The target is the molybdopterin synthase catalytic subunit.

Target sequence: MKKIFLEGAIPSEFIADSIAKHQSKHSIGAHNIFLGQVRADEVDGKKVSAIEFTAYEEMALEKAHEIREAAFEKFDLTCLHIYHSLGNVAVGGVCIFVFVSAPRRKQVYEATEWLVNQVKTEVPIFGKEIFENEESQWKVNS

Starting binder sequence: EREYKVQVYPKVKGAKMPIVELDGNKARIEFEDGTVVNLTLEPNKPYIIETPDFIVLAMEKLRY

The predicted pose of the binder on its target:
């Protein structure tokens, strides 16, 4: 079963290395990459500074495997990788990296959108928002 | 803007899935035995219902 979890923010070097590894696959005509970044959203007057990601990892890996298999049945893909952060990811950090490759561009566009939606809907990953000055502002149980 | 989900993860092959209804942040989960759980979902407050046959997660979707 393919490993999908990385601790902390996904490094830009990891993404670059992934691209480089696909250069030997000469049947590929298109790649598409989705990067999700932690935003500085404001919730009830408080500004997000990080998200703490946790998961039911065994179930998440099983579900990601099912999504991967379904994607290869649904789209004409050459390669498919899904990576997601666990642990603390500060604002600006990349927390999801989806990398899709196929002979032509239409498949990678369609598959990438479908995959991100499937991860958001089907995979048991939790995100707890952490706010600026949390200790000084958190006397109320959330 | 904020989206919510209810997901059921079977622990036993062939288990009869609960009926799930989700309208905005209001979730209704009906189990085979007729038990009904109604939840109002909020940011940063996941609900986890574990039975011998299922894990049910009701929570906010990740916002990327």
């Amino acid at each position: 079963m393919k490993k999908i979890f990385l601790e902390g923010a996904i490094p830009s070097e990891f993404i670059a290395d992934s691209i480089a590894k696909h250069q030997s696959k000469h049947s590929i005509g298109a790649h598409n990459i989705f990067l999700g970044q932690v935003r500085a959203d404001e919730v009830d007057g408080k500004k997000v500074s990080a998200i703490e990601f946790t998961a039911y990892e065994e179930m998440a890996l099983e579900k990601a495997h099912e999504i991967r298999e379904a994607a290869f049945e649904k789209f004409d893909l050459t390669c498919l990788h899904i990576y997601h952060s666990l642990g603390n990811v500060a604002v600006g950090g990349v927390c999801i990296f989806v990398f899709v490759s196929a002979p032509r561009r239409k498949q990678v566009y369609e598959a990438t959108e479908w995959l991100v939606n499937q991860v958001k809907t089907e995979v048991p990953i939790f995100g707890k928002e952490i706010f600026e000055n949390e200790e000084s502002q958190w006397k109320v149980n959330s | 803007e904020r989206e919510y989900k209810v997901q059921v993860y079977p622990k036993v092959k062939g288990a009869k899935m609960p009926i799930v209804e989700l309208d905005g942040n209001k979730a209704r989960i009906e189990f085979e035995d007729g038990t009904v759980v109604n939840l109002t979902l909020e940011p940063n407050k996941p609900y986890i219902i574990e039975t011998p046959d299922f894990i049910v997660l009701a929570m906010e979707k990740l916002r990327y």

All structures and binding outcomes here are computed predictions, with no laboratory measurement behind them.

The first mutant, R2L, is predicted to bind more weakly than the starting design, which serves as the current lead. The binder's Arg2 lies in a loop and forms a salt bridge with target Glu129. Leucine cannot pair with a carboxylate, and the mutant has no reliable modelled placement, which suggests that this charge helps position the binder.

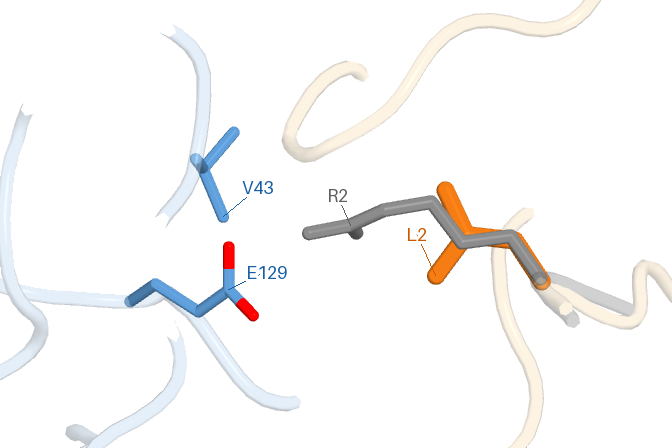
R2L overlaid on the starting pose near target Val43 and Glu129, with the old side chain gray, the new one orange and target residues blue. Dashes in these pictures mark polar contacts in a single prediction; the discussion ignores those that don't recur across predictions.

With Q7S/M59F, predicted affinity is about unchanged. Serine in the binder's first strand gives up the contacts of Gln7 with target Thr121 and Glu122, while phenylalanine in its sixth strand keeps the contact with target Phe126 and adds Pro124. Binder Lys5 also trades its hydrogen bonds to the target backbone for a salt bridge with Glu122. Gains and losses may cancel, and neither mutation is kept.

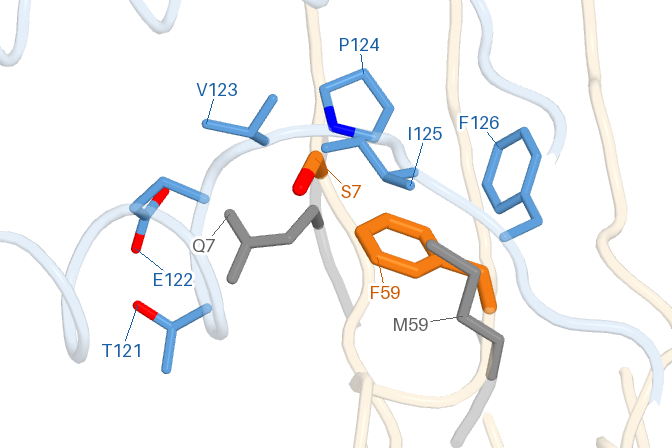
Q7S/M59F beside the target stretch from Thr121 to Phe126.

K11R also scores about level with the current lead. The binder's loop residue Lys11 only grazes target Met59, and arginine finds no lasting partner, so exchanging these positive side chains seems to matter little.

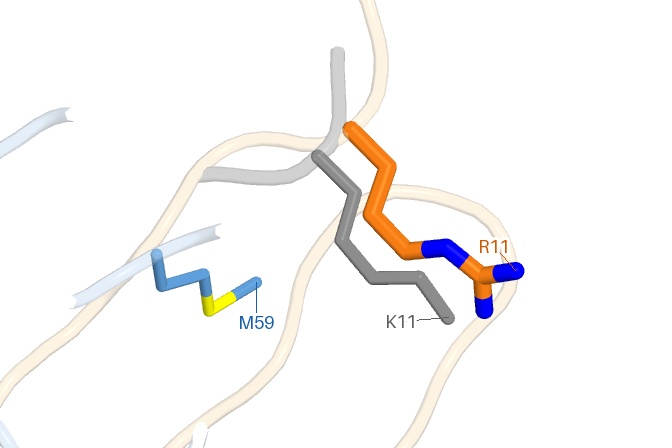
K11R near target Met59.

Predicted affinity falls with L62F. Leu62, in the binder's C-terminal tail, rests against target Phe53 and Ile125, and its backbone hydrogen-bonds to Lys120. Phenylalanine is also hydrophobic, yet the mutant cannot be docked with confidence. Its broad, rigid ring may fit poorly in a space that suits leucine.

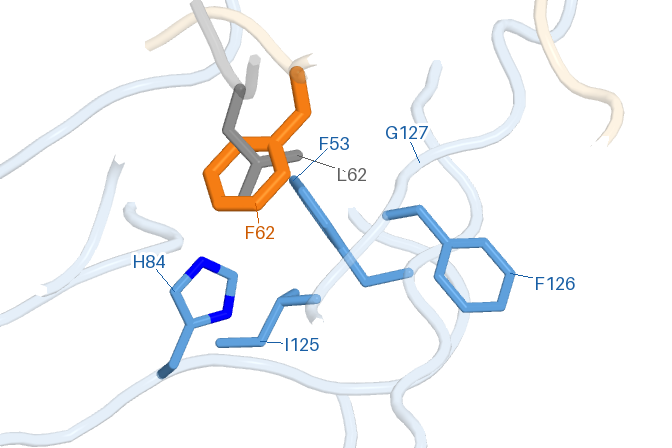
L62F among target Phe53, His84, Ile125 and Phe126.

R63K makes little difference to predicted binding and is not adopted. Binder Arg63 forms salt bridges with target Asp41 and Glu129, but also sits near the like charge of Arg39, to which its backbone hydrogen-bonds. Lysine keeps that bond and the Glu129 bridge, losing both the Asp41 bridge and the close approach of like charges. The Asp41 pairing appears dispensable.

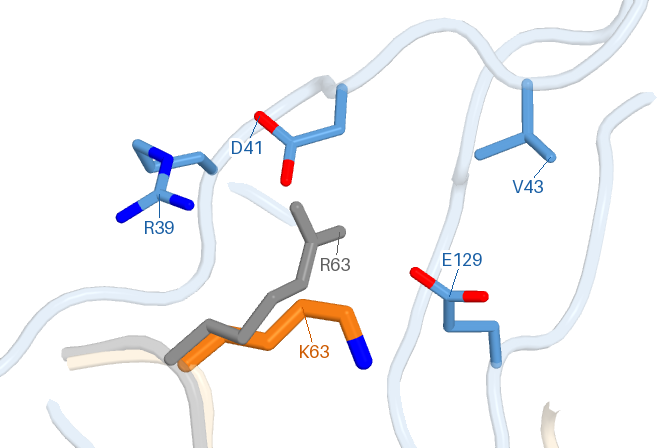
R63K with target Arg39, Asp41 and Glu129.

The double mutant K61Y/L62A is inferior by the score, and its position on the target is uncertain. Binder Lys61 only brushes target Lys120 and Thr121, whereas alanine at 62 removes most of the side chain that meets Phe53 and Ile125. Lost hydrophobic contact is a plausible cause, but the tyrosine could contribute too.

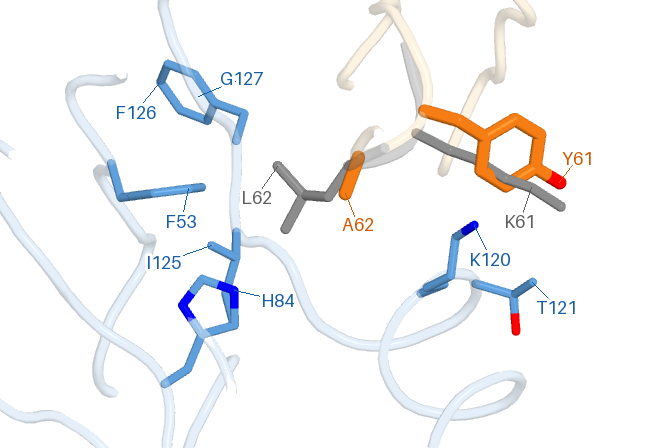
K61Y/L62A near target Phe53, Lys120, Thr121 and Ile125.

Y9R/R63L leaves predicted affinity roughly where it was. Tyr9, on the binder's first strand, lies against target Met59 and Pro124 and hydrogen-bonds to the backbone of Glu122. Arginine keeps the Met59 contact but exchanges the others for salt bridges with target Glu58 and Glu62. Leucine at binder position 63 loses its predecessor's salt bridges, while still touching Glu129 and keeping the backbone bond to Arg39. New charge pairs may offset the lost ones, and the current lead stands.

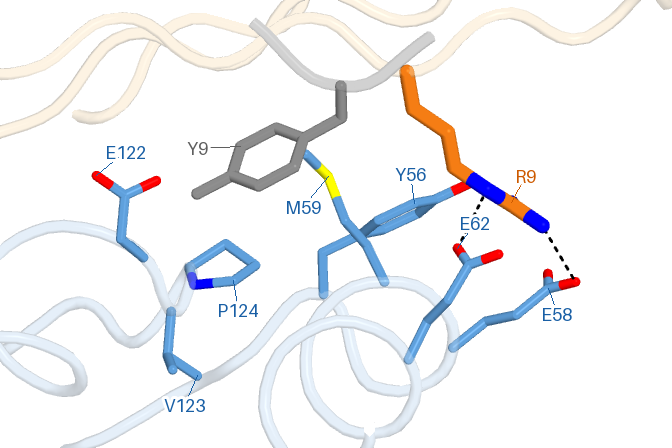
Y9R with target Glu58, Met59, Glu62 and Pro124.

Y64G is predicted to bind more weakly. The binder's terminal Tyr64 nestles among target Phe34, Gly36, His84, Cys95, Ile96, Val116 and Lys120, with hydrogen bonds to His84 and, through its backbone, Lys120. Glycine has no side chain to fill this largely hydrophobic pocket, and no dependable pose emerges. The ring probably acts as an anchor.

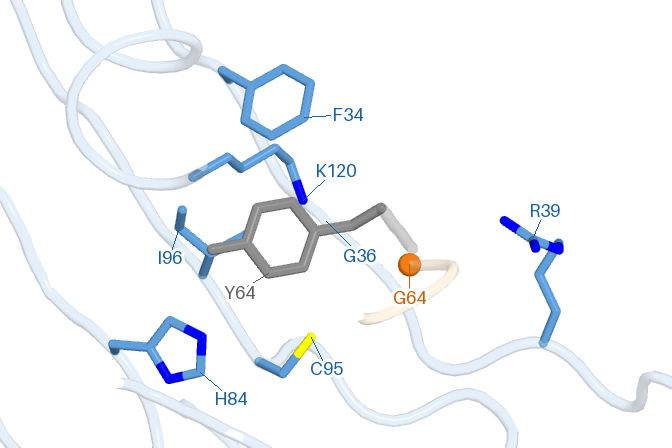
Y64G among target Phe34, His84, Ile96 and Lys120.

For E3S/N44D, predicted affinity falls and the binding arrangement becomes uncertain. Binder Glu3 hardly reaches target Lys120, but the loop residue Asn44 hydrogen-bonds to both the backbone and side chain of target Glu129. Aspartate replaces an amide donor with a negative charge beside that glutamate. Repulsion is a reasonable explanation, although the two mutations are not separated.

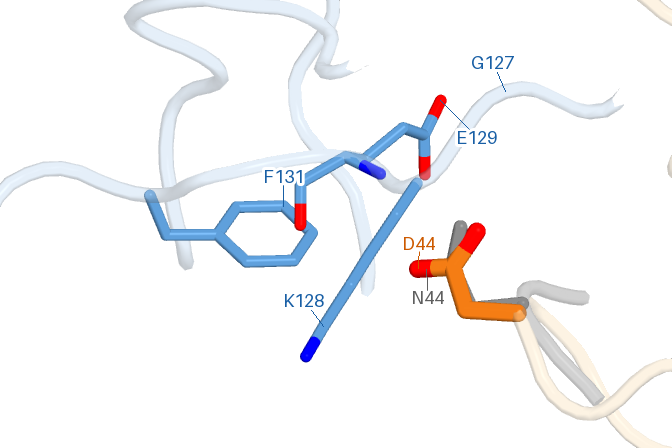
N44D beside target Lys128, Glu129 and Phe131.

K11T/K45R is neither superior nor inferior by the score. Threonine loses the faint touch of binder Lys11 on target Met59, and loop position 45 makes no persistent contact with either side chain. Both seem peripheral, and the current lead stays.

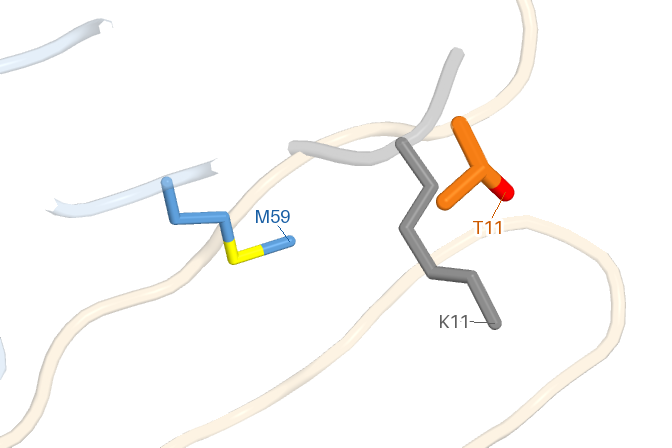
K11T near target Met59.

The mutant P46V is predicted to bind more tightly. Binder Pro46 has no stable contact with the target, whereas valine in this loop reaches target Phe126. Nearby, binder Asn44 gains target Lys128, and binder Leu57 shifts from Pro124 to Tyr56. Those gains also appear in neutral mutants, so the new hydrophobic contact with Phe126 is the likelier explanation. P46V becomes the current lead.

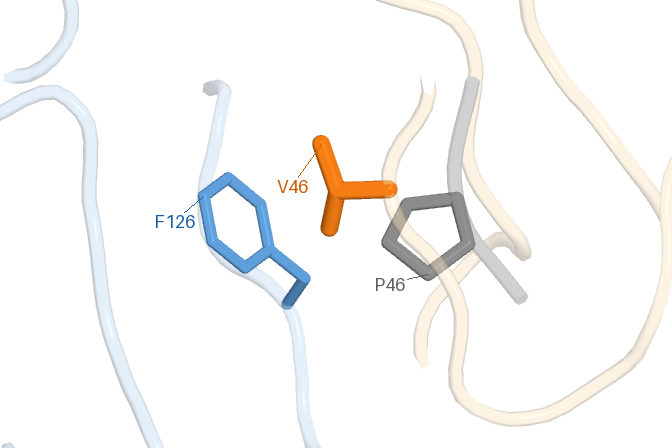
P46V beside target Phe126.

On this background, L62A/Y64F lowers predicted affinity. Binder Leu62 now touches target Phe53, His84, Ile125 and Phe126, and alanine loses all of them, merely skimming Lys120. Phenylalanine at 64 stays in the pocket against target Phe34, Ile96 and Val116, but lacks the hydroxyl to bond with His84. Either loss could account for the decline.

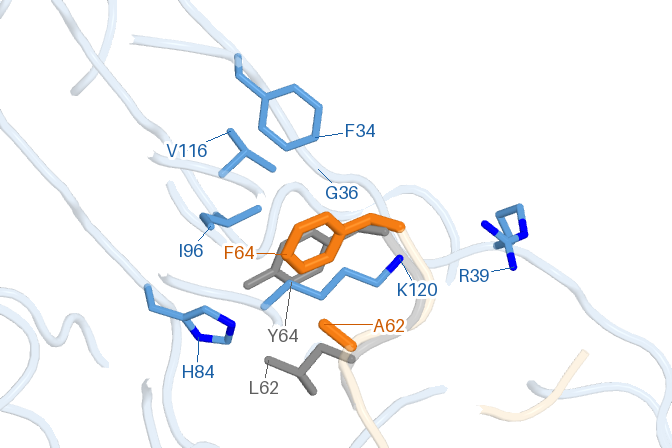
L62A/Y64F with target Phe34, His84, Ile96, Val116 and Lys120.

Y9F is superior by the score and joins P46V in the current lead. Both rings contact target Met59, Lys63 and Pro124, so the contacts alone do not explain the gain. Binder Tyr9 had already lost its bond to the Glu122 backbone with P46V, and removing a hydroxyl with no target partner may make the ring easier to bury.

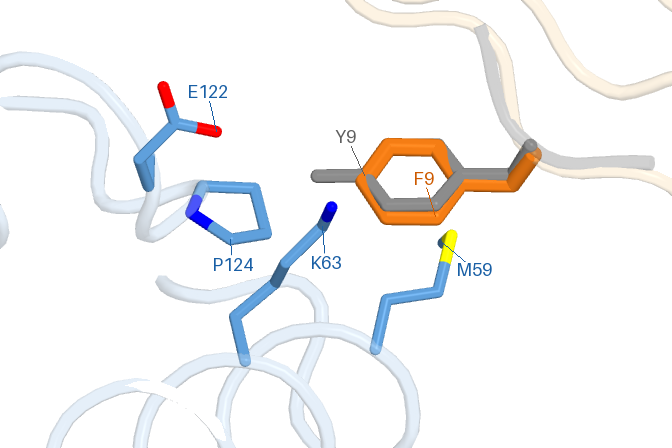
Y9F with target Met59, Lys63 and Pro124.

Predicted binding weakens with L57F. Leu57, on the binder's sixth strand, leans on target Tyr56, and phenylalanine keeps that contact while adding target Met59 and Pro124. More contact need not mean a better fit: the ring may crowd a patch already served by binder Phe9.

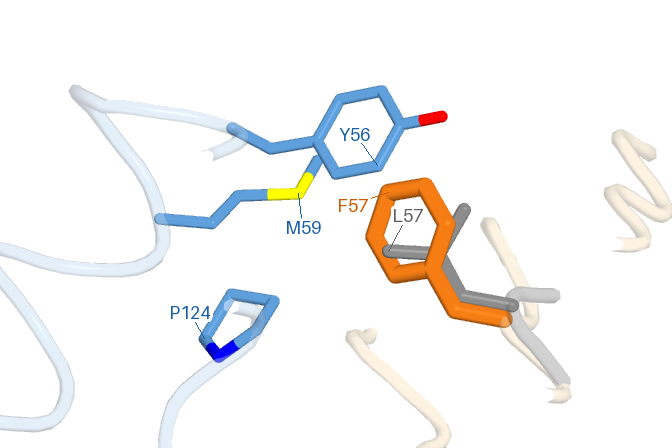
L57F against target Tyr56, Met59 and Pro124.

K11L is inferior to the current lead by the score. Neither lysine nor leucine holds on to the target from this loop, and binder Ile55 even regains a contact with target Met59. The contacts offer no explanation for the decline.

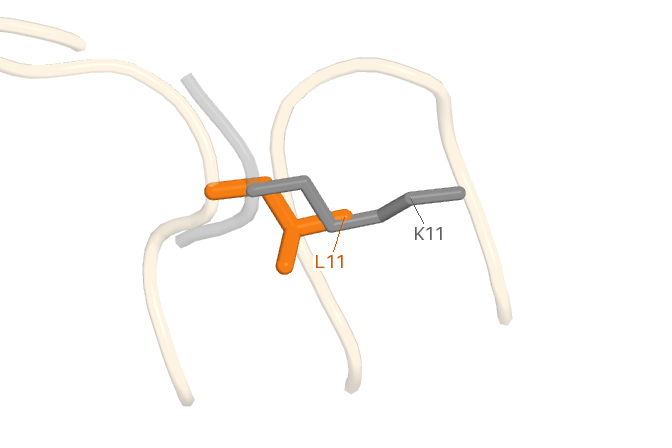
K11L, with no target residue close enough to be drawn.

Predicted affinity falls steeply with N25D/L57F. The new ring again meets target Tyr56 and Met59, and binder Phe9 loses target Lys63. Loop position 25 makes no regular contact as either asparagine or aspartate. The drop exceeds that of L57F alone, implicating the added charge, though no direct contact accounts for it.

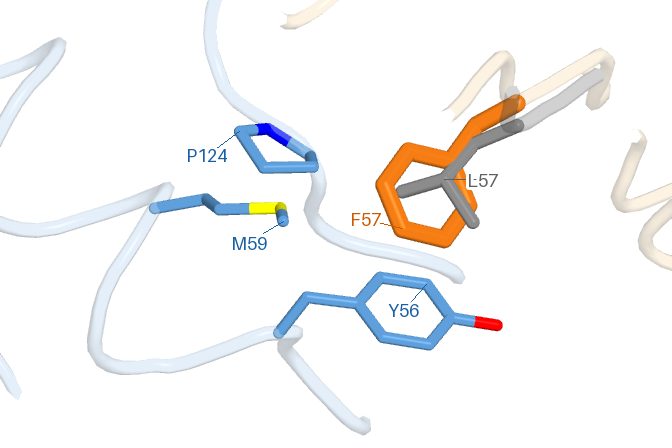
L57F, as modelled in N25D/L57F, with target Tyr56, Met59 and Pro124.

Q7L/K11L is predicted to bind more tightly, and both mutations enter the current lead. Binder Gln7 hydrogen-bonds to the backbone of target Glu122, whereas leucine lies against Glu122 and Pro124, extending the hydrophobic surface beside binder Phe9. Leu11 still has no firm target contact. Because K11L alone is unfavorable on the same background, the gain probably comes from Leu7.

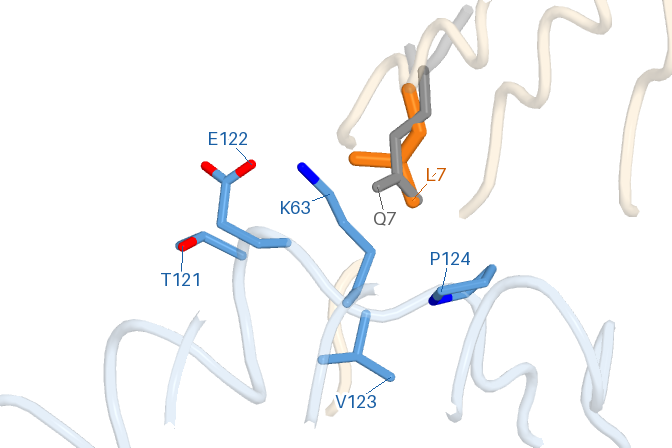
Q7L with target Thr121, Glu122 and Pro124.

With K61M, predicted affinity falls sharply and the complex can no longer be modelled reliably. Binder Lys61 makes only glancing contact with target Lys120 and Thr121, too little to explain so large an effect. Its charge may help keep the tail exposed to solvent and suitably oriented, which would also fit the result of K61Y/L62A.

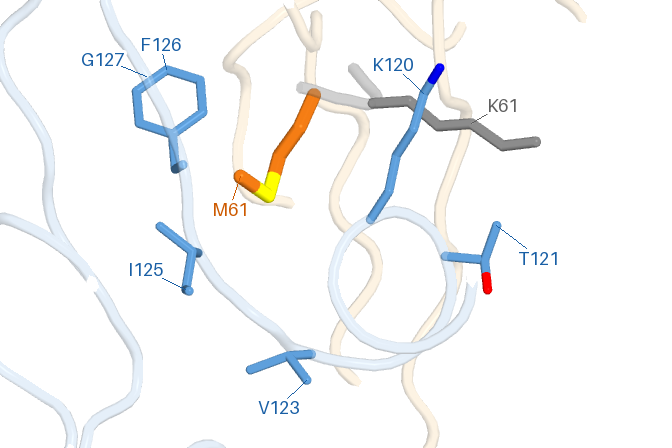
K61M overlaid on the current lead's pose, near target Lys120, Thr121 and Ile125.

The best design overall is Q7L/Y9F/K11L/P46V, which has a confidently modelled interface and is predicted to bind far more tightly than the starting design.

Final binder sequence: EREYKVLVFPLVKGAKMPIVELDGNKARIEFEDGTVVNLTLEPNKVYIIETPDFIVLAMEKLRY

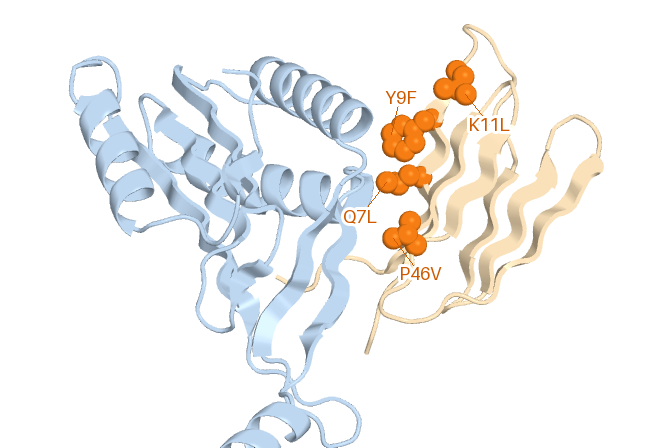
The final complex, with the target pale blue, the binder pale orange and the mutated side chains as orange spheres.

The predictions favor a binder that anchors its tail in the target's hydrophobic recess: Tyr64 among target Phe34, His84, Ile96 and Val116, and Leu62 against Phe53 and Ile125. Along the adjoining surface they favor nonpolar side chains, with Leu7 and Phe9 over target Pro124, Val46 on Phe126, and Leu57 on Tyr56. Around target Glu129, they favor a positive charge at binder position 2 and, less certainly, a neutral amide at 44. Binder Lys5 retains its hydrogen bonds to the target backbone in the final design, while position 63 appears tolerant.

The models argue against shrinking residues 62 or 64, placing phenylalanine at 57 or 62, and introducing aspartate at 25 or 44, although some of these changes occur only in pairs. They also favor keeping Lys61 despite its scant contact, and give no support to Leu11 on its own.